Side-chain swaps in a nanobody against a phosphoesterase

The target is a phosphoesterase from Erysipelotrichales.

Target sequence: MKIGIISDTHNVLRNDVLEELQTCDYILHAGDIMKEEILEKLKKTAPLIVVKGNNDYLMLNEEEYFTLAGYRFYMVHQIGEKKDVDFYIYGHSHRYECYIQNGVQYLNPGSCGRKRFSLPLTYIILILNPNGYEIIQKDVQ

Starting nanobody, numbered sequentially: QLQLVESGGGLVQAGGSMRLSCAASRNIATLVVGWHRQAPGKQRELVAKIQRTSTDYADSVKGRFTISRDNTKNTVYLQMNSLKVEDTAVYYCAAVVGPFLEIYWGQGTQVTVSS

Modelled complex:
């Protein structure tokens, strides 16, 4: 199972990111999508799970719990309280982060949309298998 | 999977008040729930939304309308005060069910504000 994980697109969906997402089984968006047209384009690309970011005015839930390929996920825009899950997905900082704490895999894909200061544009490809998973950091440009 | 039933609409004089109710068929405490309206010949617009305790309003209704919820009754309310003729519309309740962003709509309730 191939999952595209993006965040903080801020009205920008780059063509190379979109082309990669077209090959994914699911898209996870950790918030700050802003334009409804970006939301609609992502929905047409693959099954989409999205949470509300600080700058979103769309009807989006603040958090989502879900299971994909037997793995438990929690997604929220701003990292907060610990959750009993396999994957904790968040955004907000525009910084790629990938670490394990107390058996939970934390993932921030960074931003793949609008360049913010000197931060690189990034996203994540997550490959789920019955016996494990692979996290691939993708750099845009 | 989720049913929403609006009630409380009707005819009211300008300057008057009215409370709309949106009853849900199941627990909506963690869902974003919104009131939308559609006037004749206009696009449907979001009027107010609530998620947990966070509320947001369209500029045209700020200070006049209040959204609230009673989670023991799975019900969301829209208190409408200082009503204007421009508030005449069909009012719809909507809720978003995750994880795949499914939006459920009620049937709508007519609000008519007479001068």
């Amino acid at each position: 199972m191939k999952i595209g994980i993006i965040s903080d697109t801020h009205n920008v969906l780059r063509n190379d990111v979109l082309e990669e997402l077209q090959t994914c089984d699911y898209i996870l968006h950790a918030g700050d999508i802003m334009k409804e047209e970006i939301l609609e384009k992502l929905k047409k690309t693959a099954p989409l799970i999205v949470v509300k970011g600080n700058n979103d005015y769309l009807m989006l839930n603040e958090e989502e719990y879900f299971t994909l390929a037997g793995y438990r996920f929690y997604m929220v825009h701003q990292i907060g309280e610990k959750k009993d899950v396999d994957f904790y997905i968040y955004g907000h900082s525009h910084r790629y982060e990938c670490y394990i704490q107390n058996g939970v895999q934390y993932l921030n894909p960074g931003s793949c949309g609008r360049k913010r200061f000197s931060l690189p544009l990034t996203y994540i490809i997550l490959i789920l298998n019955p016996n494990g998973y692979e996290i691939i950091q993708k750099d845009v440009q | 999977q989720l049913q929403l039933v609006e009630s409380g609409g009707g005819l009211v004089q300008a300057g008057g008040s009215m409370r709309l109710s949106c009853a849900a068929s199941r627990n909506i405490a963690t869902l974003v729930v919104g009131w939308h309206r559609q006037a004749p010949g206009k696009q449907r617009e979001l009027v107010a939304k609530i998620q947990r305790t966070s509320t947001d309003y369209a500029d045209s209704v700020k200070g006049r309308f209040t959204i609230s919820r009673d989670n023991t009754k799975n019900t969301v309310y829209l208190q409408m005060n200082s009503l204007k003729v421009e508030d005449t519309a069909v009012y719809y309740c909507a809720a978003v069910v995750g994880p795949f962003l499914e939006i459920y709509w009620g049937q709508g309730t007519q609000v008519t504000v007479s001068s």

All structures and binding changes here are computed predictions, not laboratory measurements.

Problem: How does the nanobody fare with V32L+D56S+F100L?

Solution: Predicted affinity is higher, and this becomes the parent sequence. In CDR1, L32 still rests against target M59 and L60 but gives up N61. In CDR2, S56 makes a backbone hydrogen bond to target Y57, which aspartate only grazed. In CDR3, L100 covers target Y26, P47 and I49, as phenylalanine did. No single swap can take the credit.

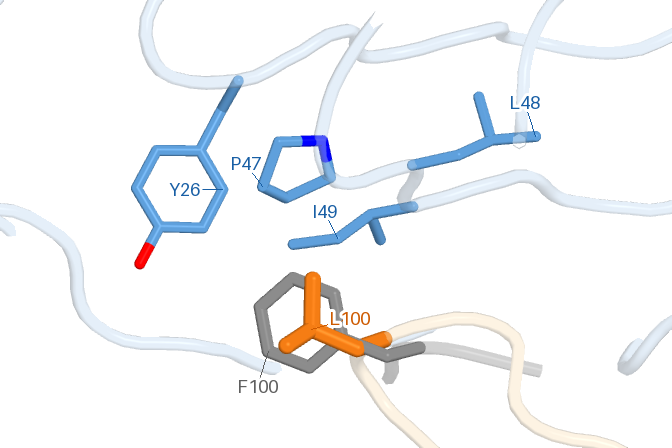
F100L, with the old side chain gray, the new one orange, and target Y26, P47, L48 and I49 blue. These views use one predicted model apiece and draw its polar contacts as dashes; the discussion ignores those that don't recur across predictions.

Problem: What does L32G+K49D+G98K do to the parent sequence?

Solution: It is predicted to weaken binding greatly. In the parent, L32 meets target M59 and L60, K49 touches target Y57 and bonds to the L58 backbone, and G98 skims target E64. The variant cannot be placed reliably, so lost packing and altered charge are only possible causes.

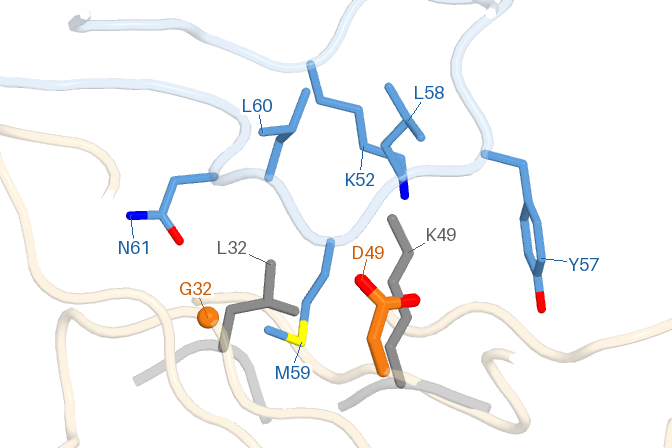
K49D and L32G near target Y57, L58, M59 and L60.

Problem: What follows from G34P+P99R?

Solution: The modelled interface deteriorates sharply, leaving no dependable arrangement. The parent's G34 brushes target M59, while P99 lies against target I49 and F66. Adding one proline and removing another may distort the binder's backbone.

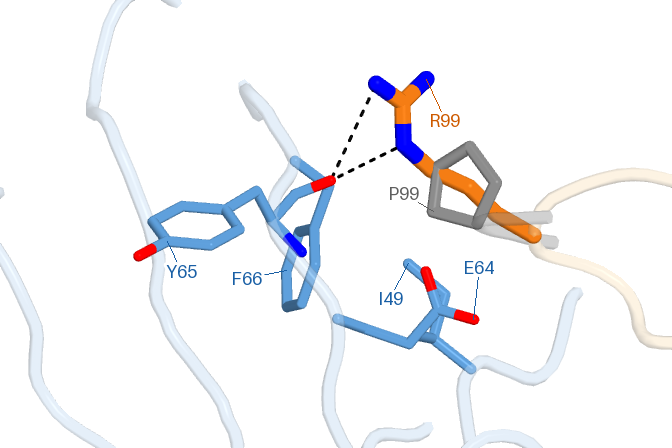
P99R beside target I49, E64 and F66.

Problem: How does V96L, in CDR3, compare?

Solution: This swap is predicted to strengthen binding and joins the parent sequence. Valine reached only target M59, whereas leucine extends to L60 and N61. The longer side chain probably fits this loop more fully, although binder L101 loses touch with target L60.

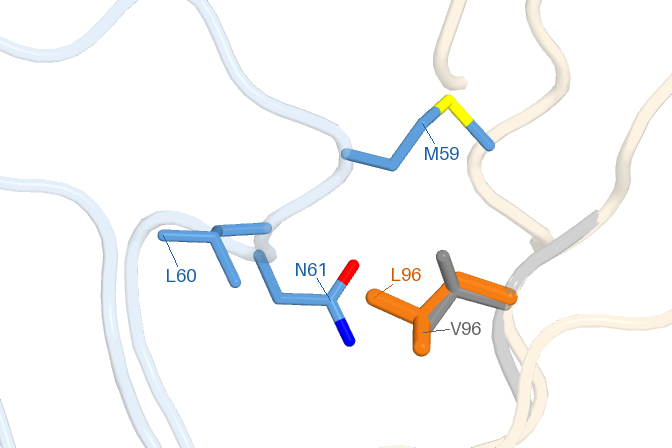
V96L beside target M59, L60 and N61.

Problem: What about L96F at the same position?

Solution: Predicted affinity is far lower, so leucine stays. No trustworthy complex emerges, but a rigid ring may be too bulky for the space leucine fills along target M59, L60 and N61.

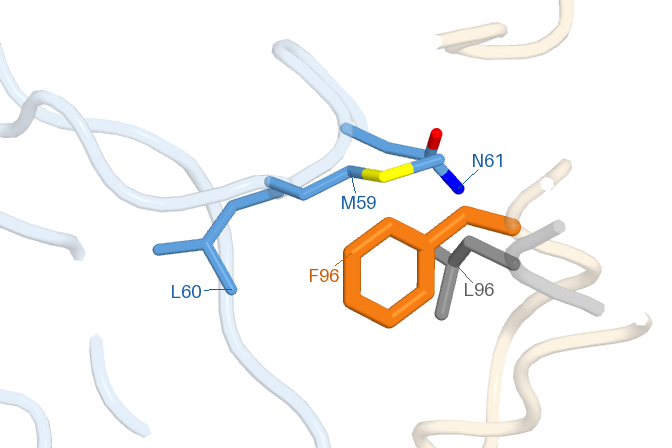
L96F beside target M59, L60 and N61.

Problem: What is the effect of A58I+L101N?

Solution: The modelled interface improves, and both swaps enter the parent sequence. In CDR2, I58 trades alanine's backbone hydrogen bond to target Y57 for packing. N101 gives up leucine's contacts with target L39 and L48, stays against V50, and gains hydrogen bonds to K43 and the M59 backbone. An amide seems suited to these polar partners, though the trial does not separate the swaps. Binder S56 also adds a hydrogen bond to target Y57.

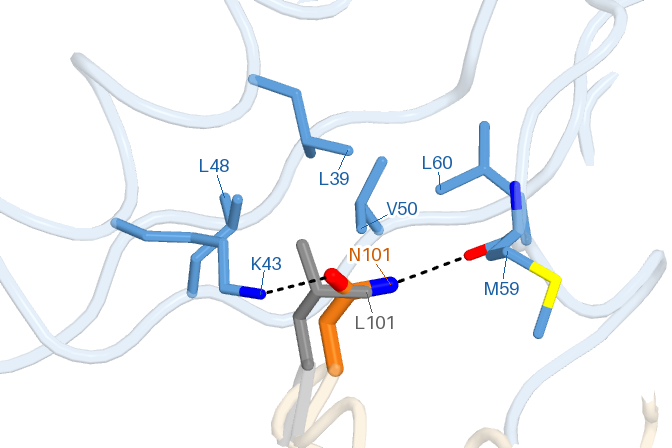
L101N among target L39, K43, V50 and M59.

Problem: How does L32M+Y57F+I58L fare?

Solution: The combination is predicted to impair binding. M32 keeps target M59 and L60, and binder F57 and L58 still engage target Y57, so these contacts explain little. Losses elsewhere may matter: S56 drops a hydrogen bond to target Y57, L96 leaves target N61, and P99 leaves target F66.

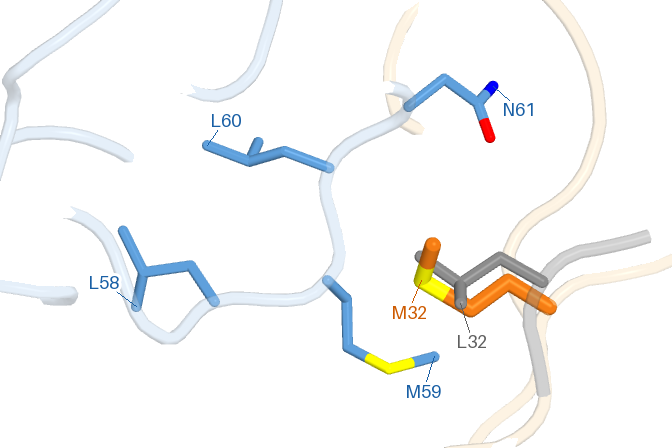
L32M near target M59 and L60.

Problem: What happens with N101D?

Solution: Predicted affinity is much lower. Aspartate still touches target V50 but loses the hydrogen bonds to K43 and M59, and sits near target E64. Charge repulsion and the loss of the amide's hydrogen-bond donor are likely causes.

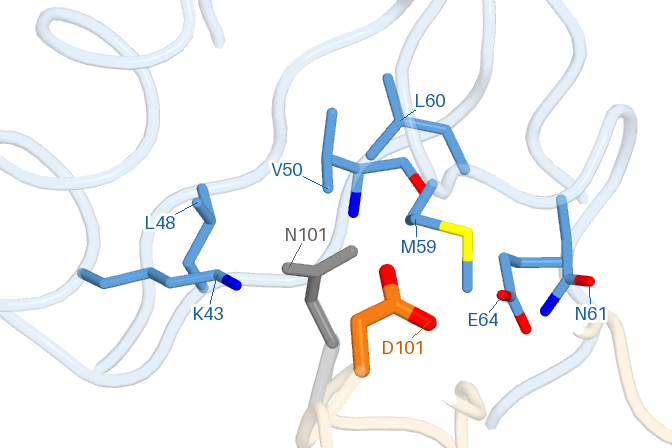
N101D among target K43, V50, M59 and E64.

Problem: What does S56F do?

Solution: It is predicted to weaken binding severely. Phenylalanine leans on target Y57 without serine's hydrogen bonds, and binder framework residues R44 and L46 lose contacts. The large ring may push this face of the nanobody away.

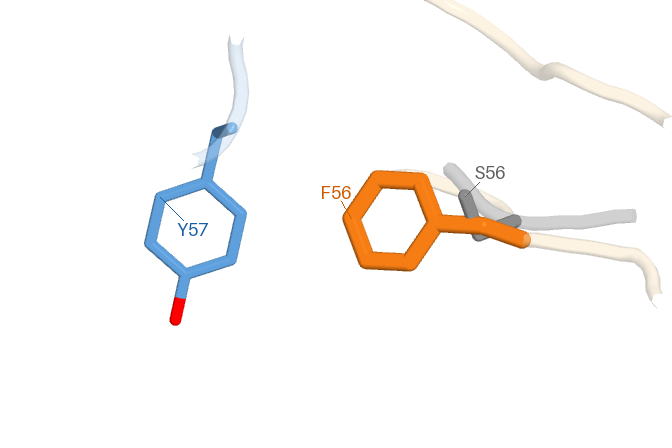
S56F beside target Y57.

Problem: How does L100F+N101L compare with the parent sequence?

Solution: The modelled interface deteriorates. F100 covers the same patch as leucine, while L101 remains against target K43 and V50 but lacks asparagine's hydrogen bonds. That loss is the more plausible cause.

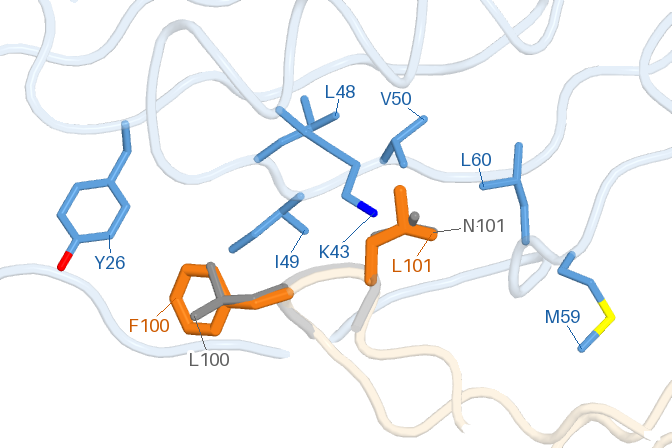
N101L and L100F near target Y26, K43, I49 and V50.

Problem: What results from Y57A+P99F+I103T?

Solution: Predicted affinity falls steeply. Binder A57 no longer holds target Y57, and T103 only skims target M59, where isoleucine nestled. F99 retains target I49 and F66. Weaker contact with the target's Y57–M59 stretch may contribute, but the swaps are not tested separately.

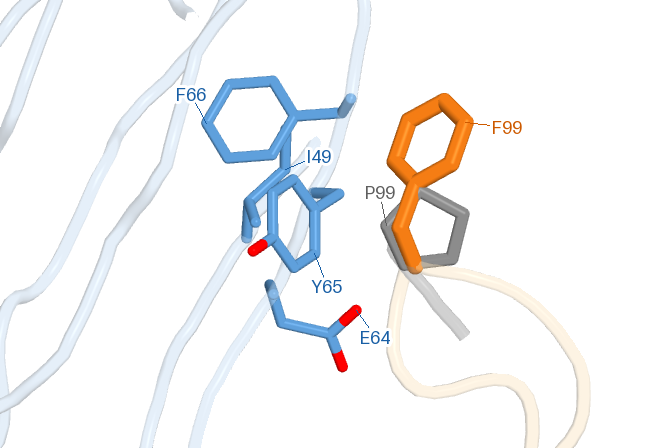
P99F beside target I49 and F66.

Problem: How does K49F+A94G turn out?

Solution: This pair is predicted to impair binding. F49 meets target Y57 as lysine did, and binder position 94 stays at the fringe of target M59, leaving no obvious local cause. Elsewhere, L32 loses target L60 and S56 loses a hydrogen bond to target Y57.

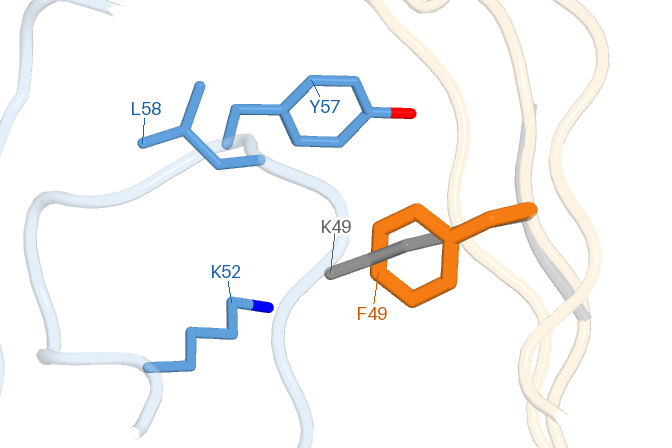
K49F near target K52, Y57 and L58.

Problem: What is the effect of K49W+N101V?

Solution: The modelled interface deteriorates markedly. W49 loses lysine's contact with target Y57, and S56 no longer bonds to that tyrosine. V101 pairs with the backbone of target L48 but forfeits the hydrogen bonds to K43 and M59. Either swap could be responsible.

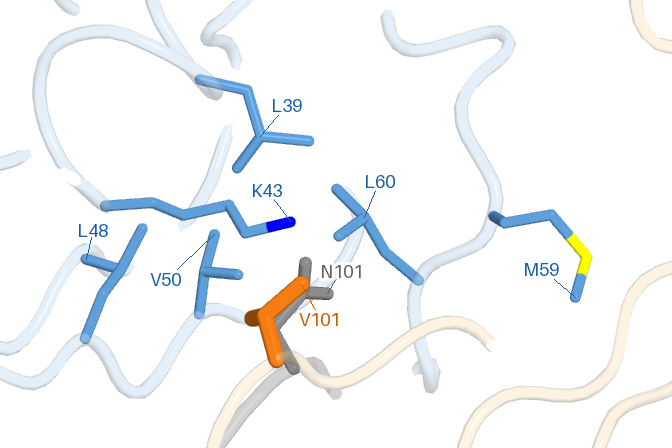
N101V among target K43, L48, V50 and M59.

Problem: What does L100F do alone?

Solution: Predicted affinity is essentially unchanged, and the parent sequence keeps leucine. Both residues cover target Y26, P47 and I49. This points to N101L as the costly part of L100F+N101L.

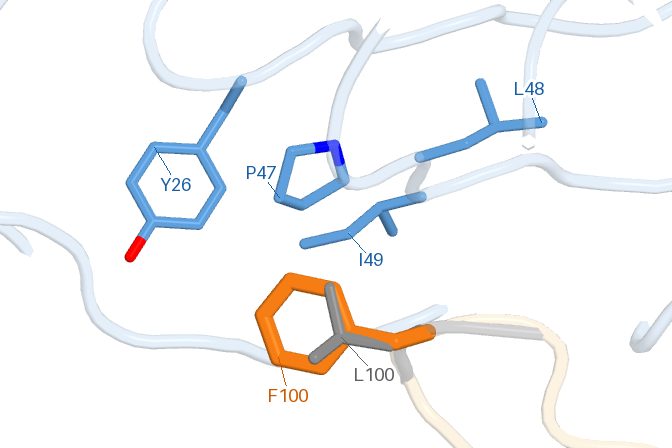
L100F beside target Y26, P47 and I49.

Problem: How does L100I compare?

Solution: Predicted binding holds about level, and leucine again stays. Isoleucine keeps target Y26 but not P47 or I49, while N101 gains a backbone bond with target L48. Exact shape seems to matter little at position 100.

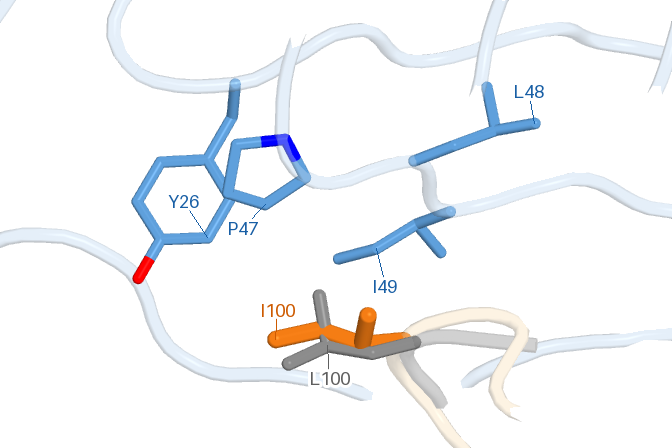
L100I beside target Y26, P47 and I49.

The best design overall carries V32L+D56S+A58I+V96L+F100L+L101N. Its interface is modelled with confidence, and its predicted affinity is far higher than the starting nanobody's.

Final sequence: QLQLVESGGGLVQAGGSMRLSCAASRNIATLLVGWHRQAPGKQRELVAKIQRTSTSYIDSVKGRFTISRDNTKNTVYLQMNSLKVEDTAVYYCAALVGPLNEIYWGQGTQVTVSS

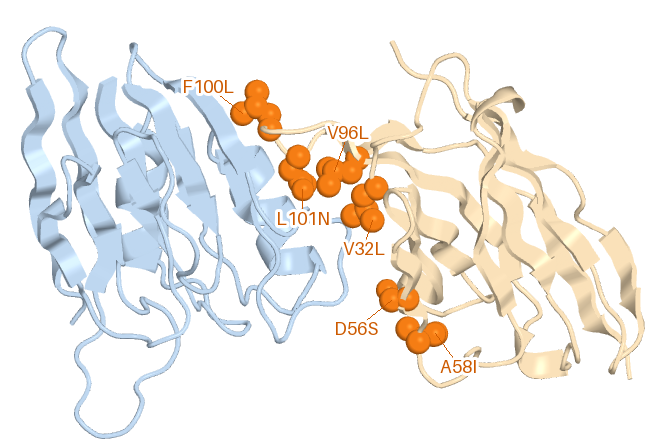
The final complex, with the target pale blue, the binder pale orange and the changed side chains as orange spheres.

The predictions favor a binder that grips the target loop from Y57 to N61. Binder L32, H36, L96 and I103 gather around target M59, with leucine preferred at 96 over both valine and phenylalanine. Binder L46, K49, S56, Y57 and I58 engage target Y57, and small, hydrogen-bonding serine suits position 56.

Beyond that loop, the predictions favor a neutral amide at binder position 101, linking target K43 to the M59 backbone. Position 100 accepts leucine, isoleucine or phenylalanine against target Y26. Binder P99 rests on target I49 and F66, and R44 forms a salt bridge with target E36.

The clearest things to avoid are phenylalanine at binder positions 56 and 96, and aspartate or probably an aliphatic residue at 101. Replacing L32, K49 or P99 is also disfavored, though that evidence comes only from combined swaps.